The target is a STAS domain-containing protein from Nitrobacteraceae. The site spans a helical face from D26 to Q37 and the nearby loop around D13 to Q17.

Target sequence: MVTTSSALNQTPDRLPQLLDIVQAKDLCDSLIFLIAQGPVRLDASDVERMSTPSAQVMLAAGRAADAAGIDFKIVDASEVFRNGLQDLGLRAEFTKWMV

Starting antibody Fv: VH: QVQLQQSGDDLVKPGASVKLSCKASGYTYDGRSMDWIKQRPGQGLEWIGRILPYNGETYYNEIFKGKATLTVDISSSTAYIQLSSLSSEDSAVYFCARLFILLSLIFYWGQGTSVTVSS VL: DIQMTQSPASLSASVGETVTITCRTSGDIGNKVAWYQQKQGKSPQLLVYNASKLADGVPSRFSGSGSVTQYTLKISSLQPEDFGNYYCQHISPTSVTFGGGTKVEIK

Folding the sequences together gives this model.
Amino acid sequence: MVTTSSALNQTPDRLPQLLDIVQAKDLCDSLIFLIAQGPVRLDASDVERMSTPSAQVMLAAGRAADAAGIDFKIVDASEVFRNGLQDLGLRAEFTKWMV
Amino acid sequence: QVQLQQSGDDLVKPGASVKLSCKASGYTYDGRSMDWIKQRPGQGLEWIGRILPYNGETYYNEIFKGKATLTVDISSSTAYIQLSSLSSEDSAVYFCARLFILLSLIFYWGQGTSVTVSS
Amino acid sequence: DIQMTQSPASLSASVGETVTITCRTSGDIGNKVAWYQQKQGKSPQLLVYNASKLADGVPSRFSGSGSVTQYTLKISSLQPEDFGNYYCQHISPTSVTFGGGTKVEIK
Repeated sequence: MVTTSSALNQTPDRLPQLLDIVQAKDLCDSLIFLIAQGPVRLDASDVERMSTPSAQVMLAAGRAADAAGIDFKIVDASEVFRNGLQDLGLRAEFTKWMV
Repeated sequence: QVQLQQSGDDLVKPGASVKLSCKASGYTYDGRSMDWIKQRPGQGLEWIGRILPYNGETYYNEIFKGKATLTVDISSSTAYIQLSSLSSEDSAVYFCARLFILLSLIFYWGQGTSVTVSS
Repeated sequence: DIQMTQSPASLSASVGETVTITCRTSGDIGNKVAWYQQKQGKSPQLLVYNASKLADGVPSRFSGSGSVTQYTLKISSLQPEDFGNYYCQHISPTSVTFGGGTKVEIK
């Protein structure tokens, strides 16, 4: 089967404003769904809050995509998103997925 | 602009089958999921199912199992629904739609295809 | 699967009135609800998502609220173009659920 084209040609899936503790389970379920559809391109421009559980879910999703050979990108990250990763010591882990 | 262009309306006989199409344009359709929704005249919206072309998975509303079959042709950016053993209850408008799961919404809807089953 | 019960099934109102449509869910959906308007013979159009976020280009007289298992769409100061059908919706990775719909008619 010919692999579908890259995430670079897809409309990004926008992350919600609140990536807090309450949202972490739904985020996990949604990212699993997106990875099952092939390449993933996430628009993080609207993110205004990010909790540790949600950041851990994002990290796990990126690693799962890598292990499955699925292209995984985070585009247009907000300052809150970037600073949240920095505050949690995860900035380096995310560098390979951030554009 | 992204558009979902659906096939033309059909008038069909009871017991026949029909295959409706939904072509994505305005971007390269590359295996993103497609949902199908039924609306009978004067009635509400009923979800039929979802196809994930990348791995071939389909999800159906239980009441449409055996009635609807979802397929996709990635090379032509076209999703299909086949409806079998048509009866008057299948007379409806059928929509294709692309969901945005992270926002829990459907933003892109096809224009709809009307199927009329008559004796 | 999450069930959605939308009420009322229909209502009549005059231009300028305020109406409220309610959607109750069988379980906590974490504000993952969207509201659509559908005019006769047209595809549904998004009004509100994530319970309370107004879609681009939607007039501010529309608002959404609620949490957990009860969600509300409010239309303040009804205009002639607001008469039509309204639906709430929830999406999961494996299903889509719509409320039964509310027909808003001119009194």

Numbering is sequential along each chain. Binder residues are marked VH or VL, and unmarked residues belong to the target. All structures and binding effects are computational predictions, not experimental measurements.

## Mutant 1: VH R32Q

VH R32Q, in CDR-H1, is predicted to bind worse than the starting design. The arginine forms a salt bridge with D13, which neutral glutamine cannot reproduce. The lost charge is a plausible cause, but the mutant has no reliable pose to confirm it. The starting design remains the current lead.

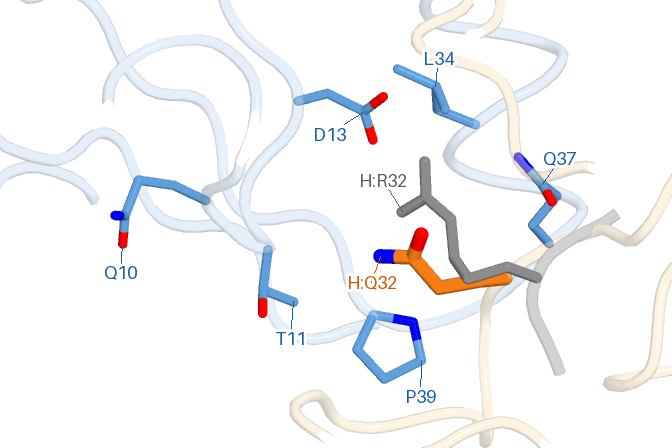
VH R32Q near target D13 and Q37, with the old side chain in gray, the new one in orange and target residues in blue. The close-ups each come from a single predicted structure, whose polar contacts are dashed; the description keeps to bonds found in a majority of the models.

## Mutant 2: VH S104K

VH S104K, in CDR-H3, is predicted to be advantageous. Serine makes no consistent target contact, whereas lysine forms a salt bridge with D26 and a hydrogen bond to S30. Its length and positive charge appear to suit this acidic, polar stretch of helix. This mutant becomes the current lead.

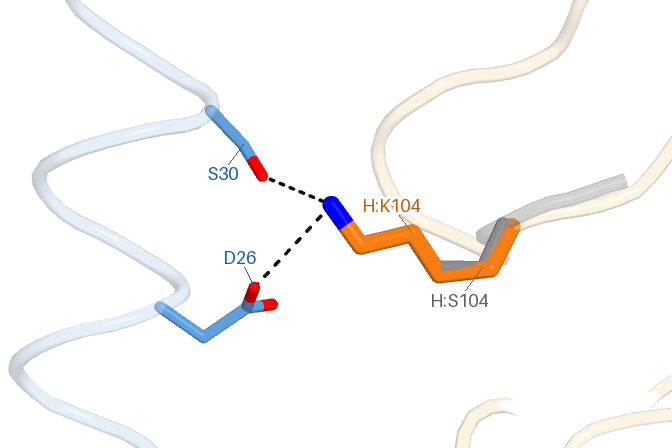
VH S104K with target D26 and S30.

## Mutant 3: VH S33T, R50F and R98Y

Together, VH S33T, R50F and R98Y are predicted to be severely damaging. In CDR-H1, VH T33 only grazes F33 and Q37, losing the backbone hydrogen bond to Q37. In CDR-H2, VH F50 lies against F33 as the arginine does, while VH Y98 in CDR-H3 gives up a faint contact with T11. The pose shifts and VH L99 leaves F33. No single mutation can be blamed, and none is kept.

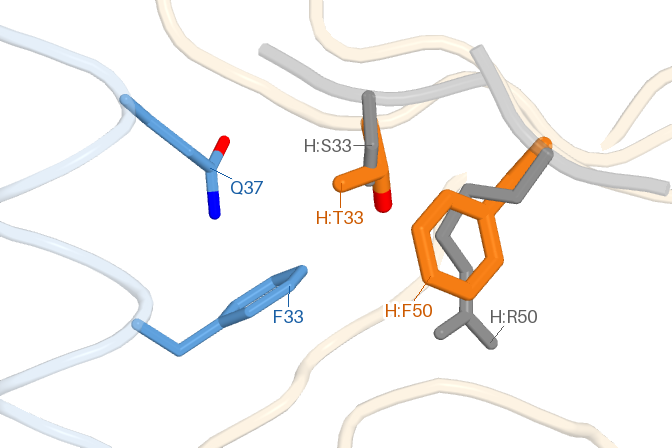
VH S33T and R50F with target F33 and Q37.

## Mutant 4: VH N55D

VH N55D, in CDR-H2, is predicted to be neutral. Asparagine and aspartate both just brush A36, so the added charge probably has little to interact with. VH S33 gains a hydrogen bond to Q37 without evident benefit, and the current lead stands.

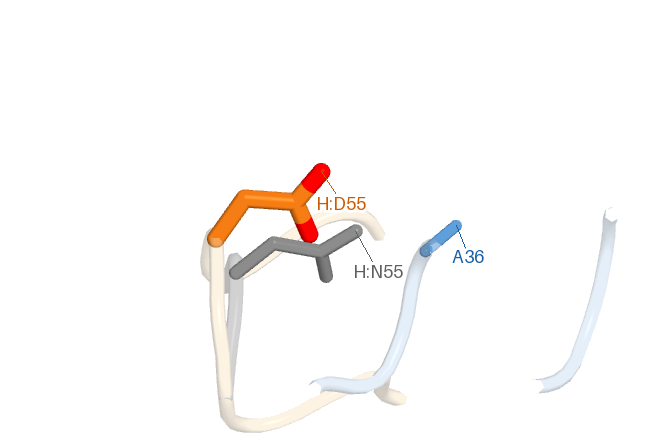
VH N55D with target A36.

## Mutant 5: VH Y27T

VH Y27T, in CDR-H1, is predicted to be tolerated, with no clear gain. Tyrosine makes marginal contact with N9 and T11, while the smaller threonine settles against N9. The pose shifts and VH S33 adds a hydrogen bond to Q37. The aromatic ring seems dispensable in this design, but the mutation is not adopted.

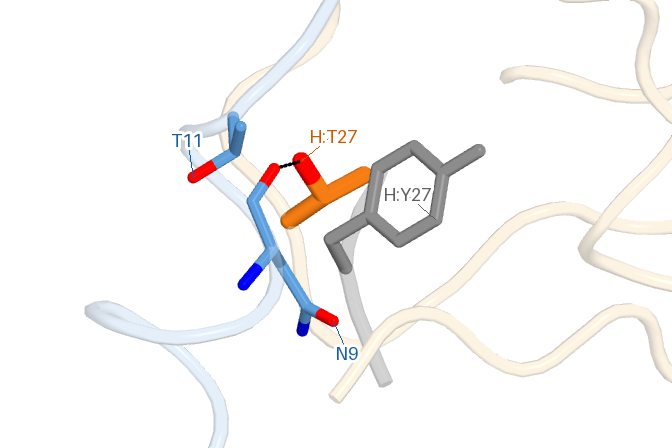
VH Y27T with target N9 and T11.

## Mutant 6: VH F100D

For VH F100D, in CDR-H3, the predicted effect is negative. Phenylalanine only skims D13. Aspartate hydrogen-bonds to the R14 backbone but also presses against D13, bringing two negative charges together. In the shifted pose, VH D30 gains contact with S5 and VH F107 with T11, while VH L99 loses F33. Repulsion probably outweighs the new contacts, and the mutation is dropped.

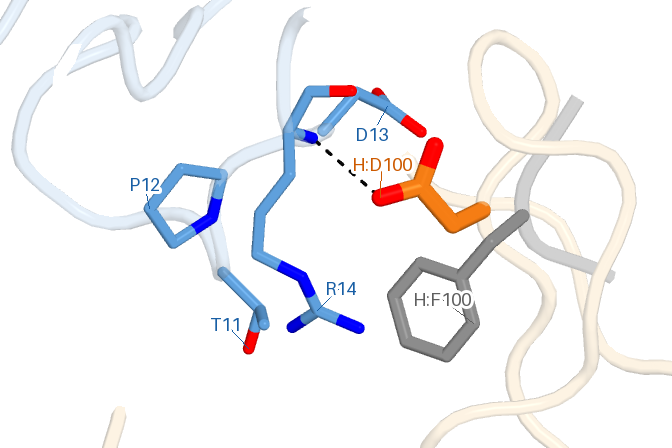
VH F100D with target D13 and R14.

## Mutant 7: VH L103I

VH L103I, in CDR-H3, underperforms the current lead in silico and is discarded. Both side chains rest on R14 and P16, so the direct contacts do not explain the decline. VH L99 loses contact with F33, which may mean that a side chain branching closer to the backbone disturbs the loop.

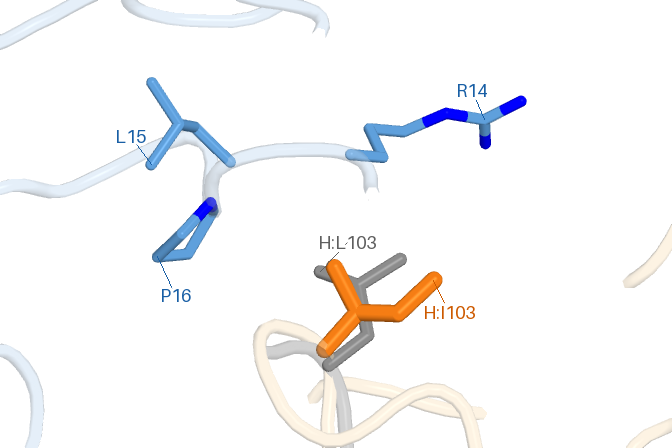
VH L103I with target R14, L15 and P16.

## Mutant 8: VH Y27I

The predicted effect of VH Y27I is negligible. Like tyrosine, isoleucine has only glancing contact with N9 and T11. Aromatic, small polar and aliphatic side chains fare alike here, suggesting that this position contributes little in the current lead, which keeps its tyrosine.

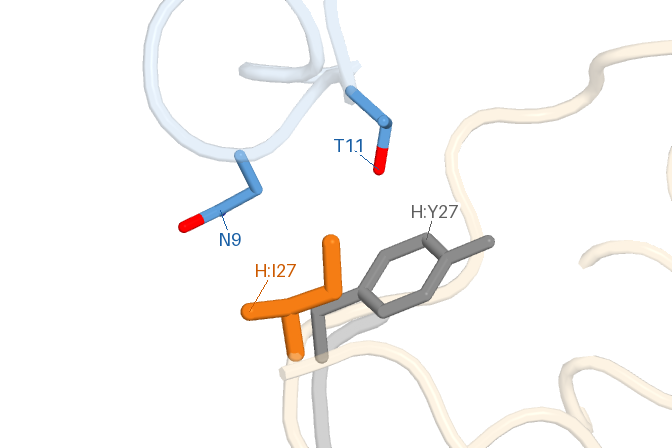
VH Y27I with target N9 and T11.

## Mutant 9: VH R32T

VH R32T is predicted to be deleterious. In the current lead, arginine pairs with D13, lies against Q37 and hydrogen-bonds to the backbone of Q37 and P39. Threonine holds no lasting target contact, the pose shifts, and VH L99 comes away from F33. A short, neutral side chain apparently cannot bridge these parts of the site, so arginine stays.

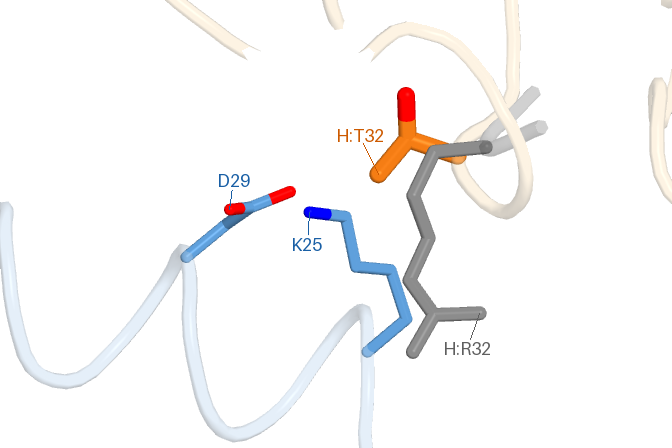
VH R32T with target K25 and D29, the old binder superposed on the new pose.

## Mutant 10: VH R32L

VH R32L is predicted to bind worse than the current lead. Leucine rests on T11 but can form neither the salt bridge nor the side-chain hydrogen bonds of arginine. As the pose shifts, VH F100 meets T11, the backbones of VH I101 and VH L102 hydrogen-bond to D13, and VH L99 loses F33. These new contacts seem a poor substitute for the charge pair, and the mutation is not kept.

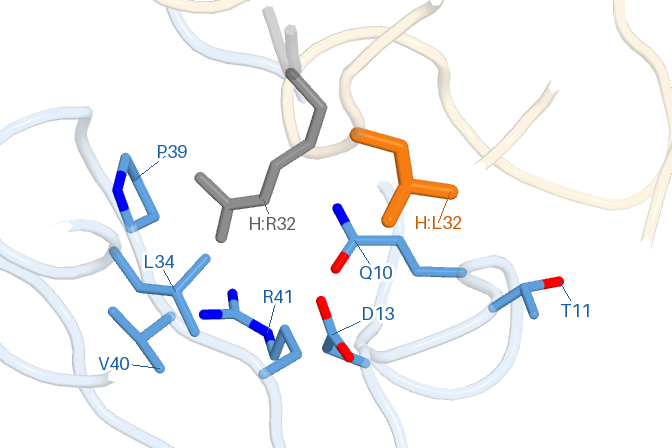
VH R32L with target T11, D13 and P39.

## Mutant 11: VH G31R with VL K53R and P93L

The combination of VH G31R, VL K53R and VL P93L outperforms the current lead in silico. In CDR-L2, lysine scarcely reaches Q17, whereas VL R53 lies against it and forms a salt bridge with E48. In CDR-L3, VL L93 keeps the proline's contact with F33 and adds D29. In CDR-H1, VH R31 has no stable partner, where glycine grazes Q37.

VH L99 loses F33 and VH I101 loses S30. The new VL contacts may account for the gain, but the mutations are not tested separately. All three pass into the current lead.

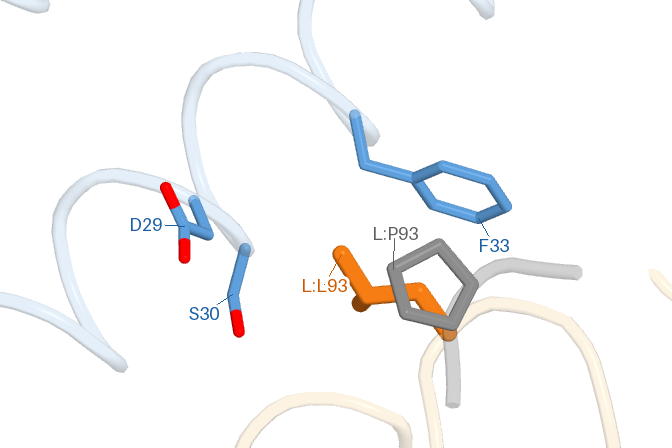
VL P93L with target D29, S30 and F33.

## Mutant 12: VH R32F, L52M and L102N

VH R32F, L52M and L102N together are predicted to be strongly deleterious. VH F32 trades the D13 salt bridge for a faint contact with Q37, and VH M52 in CDR-H2 keeps Q37 but loses F33. In CDR-H3, VH L102 nestles among D13, R14, L15 and L34, whereas polar asparagine merely brushes P12.

The pose shifts, separating VH K104 from D26, VH L103 from R14 and VH Y54 from Q37. New contacts with S30, I32 and F33 do not compensate. The combined loss of charge pairing and hydrophobic packing is the likely cause, and all three mutations are dropped.

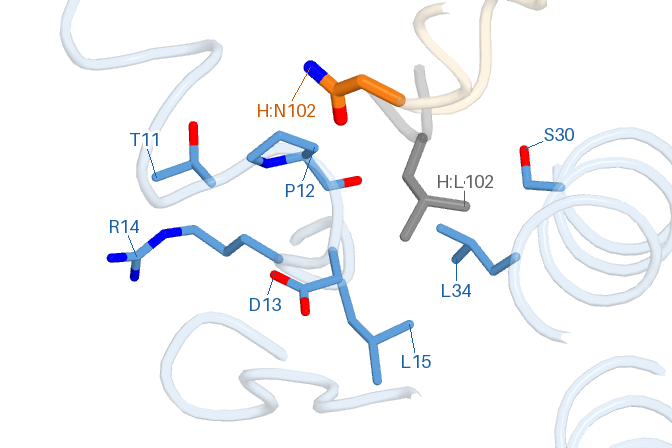
VH L102N with target P12, D13, R14, L15 and L34.

## Mutant 13: VH I101V

VH I101V, in CDR-H3, is predicted to be neutral. Valine retains the isoleucine's contact with L34 and adds F33, while VH L102 loses L15. Either branched hydrophobic side chain seems to suit this nonpolar patch. The current lead is unchanged.

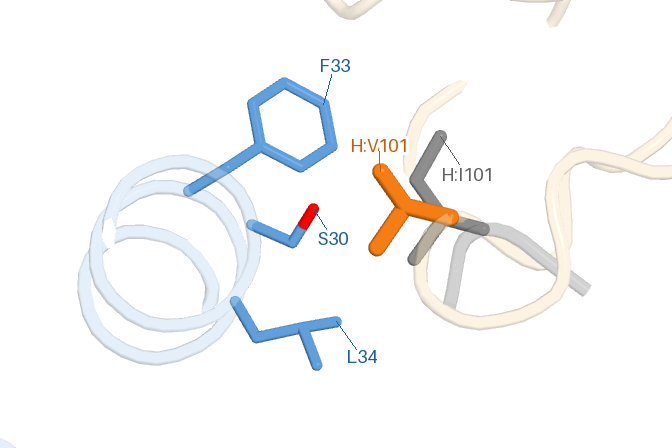
VH I101V with target S30, F33 and L34.

## Mutant 14: VH L52I

For VH L52I, the predicted effect is positive. Leucine contacts F33 and Q37, whereas isoleucine keeps only Q37, so the local contacts do not explain the gain. VH Y27 now rests on T11, hinting at a small adjustment elsewhere in the interface. The mutation joins the current lead.

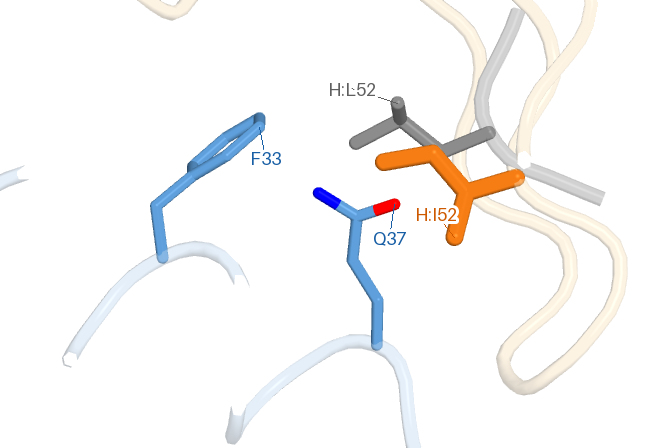
VH L52I with target F33 and Q37.

## Mutant 15: VH S33Y and L103I with VL G30Y

With VH S33Y, VH L103I and VL G30Y, the antibody is predicted to bind far worse. It adopts a different pose, in which VH Y33 grazes Q23 rather than Q37. VH I103 moves from R14 and P16 to D13, S30, F33 and L34. In CDR-L1, VL Y30 brushes T11, where glycine has no regular contact. The bulky tyrosines may not fit the previous pose, but VH L103I is also unfavorable alone, so blame cannot be apportioned. None is kept.

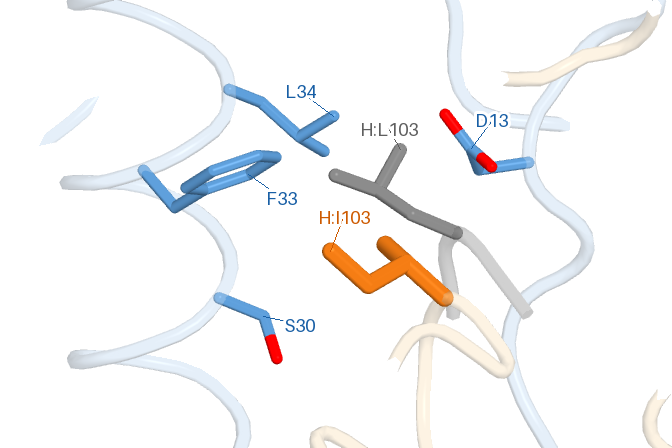
VH L103I with target D13, S30, F33 and L34, the old binder superposed on the new pose.

## Mutant 16: VH R32Y

VH R32Y underperforms in silico. In the current lead, arginine lies along Q10 and T11, hydrogen-bonds to the T11 backbone and pairs with D13. Tyrosine contacts T11 and P12 in a shifted pose, and VH R98 picks up a hydrogen bond to the T11 backbone. As with the other neutral replacements, the missing salt bridge is the likeliest cause, and arginine is retained.

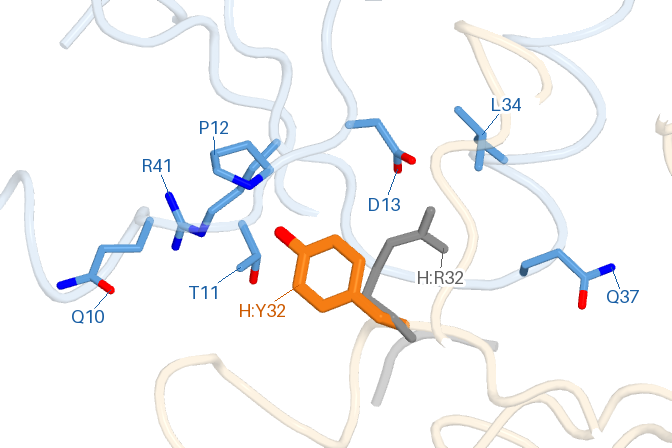
VH R32Y with target Q10, T11, P12 and D13.

## Mutant 17: VH D30T and I101V with VL I91L

VH D30T, VH I101V and VL I91L are predicted to be tolerated together, without clear benefit. In CDR-H1, VH T30 exchanges a hydrogen bond to T11 for contact with V2. VH V101 adds S30 and F33 to its L34 contact, while neither residue at VL position 91, in CDR-L3, consistently engages the target.

As the pose shifts, VH R32 moves its hydrogen bond from the T11 backbone to that of P39. VH Y54 trades G38 and P39 for A36, and the VH S33 backbone bonds to Q37. Gains and losses appear to balance, and the current lead stands.

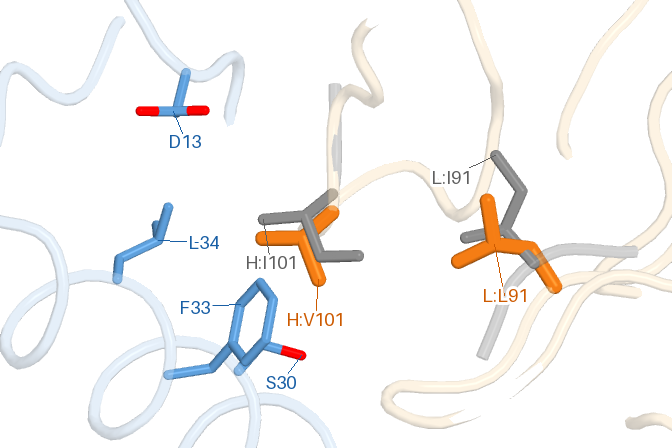
VH I101V and VL I91L with target D13, S30, F33 and L34.

## Final design and target preferences

The best design is mutant 14, which carries VH G31R, L52I and S104K with VL K53R and P93L. It is predicted to bind far better than the starting design, and its interface is modelled with confidence.

Final sequence: VH: QVQLQQSGDDLVKPGASVKLSCKASGYTYDRRSMDWIKQRPGQGLEWIGRIIPYNGETYYNEIFKGKATLTVDISSSTAYIQLSSLSSEDSAVYFCARLFILLKLIFYWGQGTSVTVSS VL: DIQMTQSPASLSASVGETVTITCRTSGDIGNKVAWYQQKQGKSPQLLVYNASRLADGVPSRFSGSGSVTQYTLKISSLQPEDFGNYYCQHISLTSVTFGGGTKVEIK

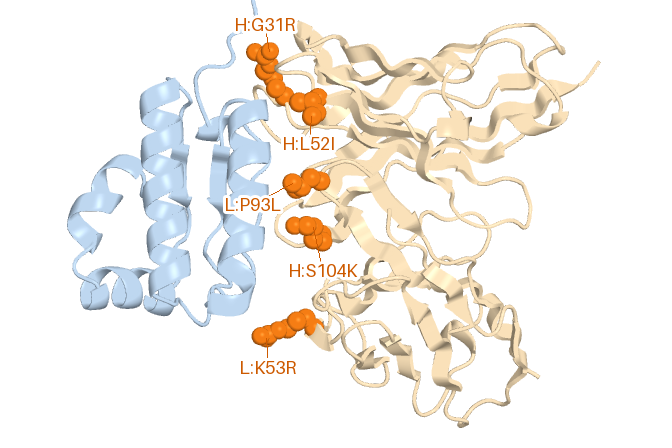
The final complex, with the target in pale blue, the binder in pale orange and side chains that differ from the start as orange spheres.

The predictions favor long, positively charged side chains facing two target aspartates: VH R32 at D13, and VH K104 at D26 and S30. Between them, they favor hydrophobic residues in CDR-H3, with isoleucine or valine at VH 101 against L34, VH L102 between L15 and L34, and VH L103 on R14 and P16. VH I52 and VH Y54 cover the region around Q37. VL L93 on F33 and VL R53 on Q17 are supported only as part of a combination, and the E48 salt bridge is not seen in the final model. VH positions 27 and 55 appear permissive in the designs where they are varied.

The predictions argue against neutral replacements for VH R32, a negative charge at VH 100 beside D13, and isoleucine at VH 103. More tentatively, since these appear only in combinations, they disfavor a polar residue at VH 102 and larger side chains at VH 33.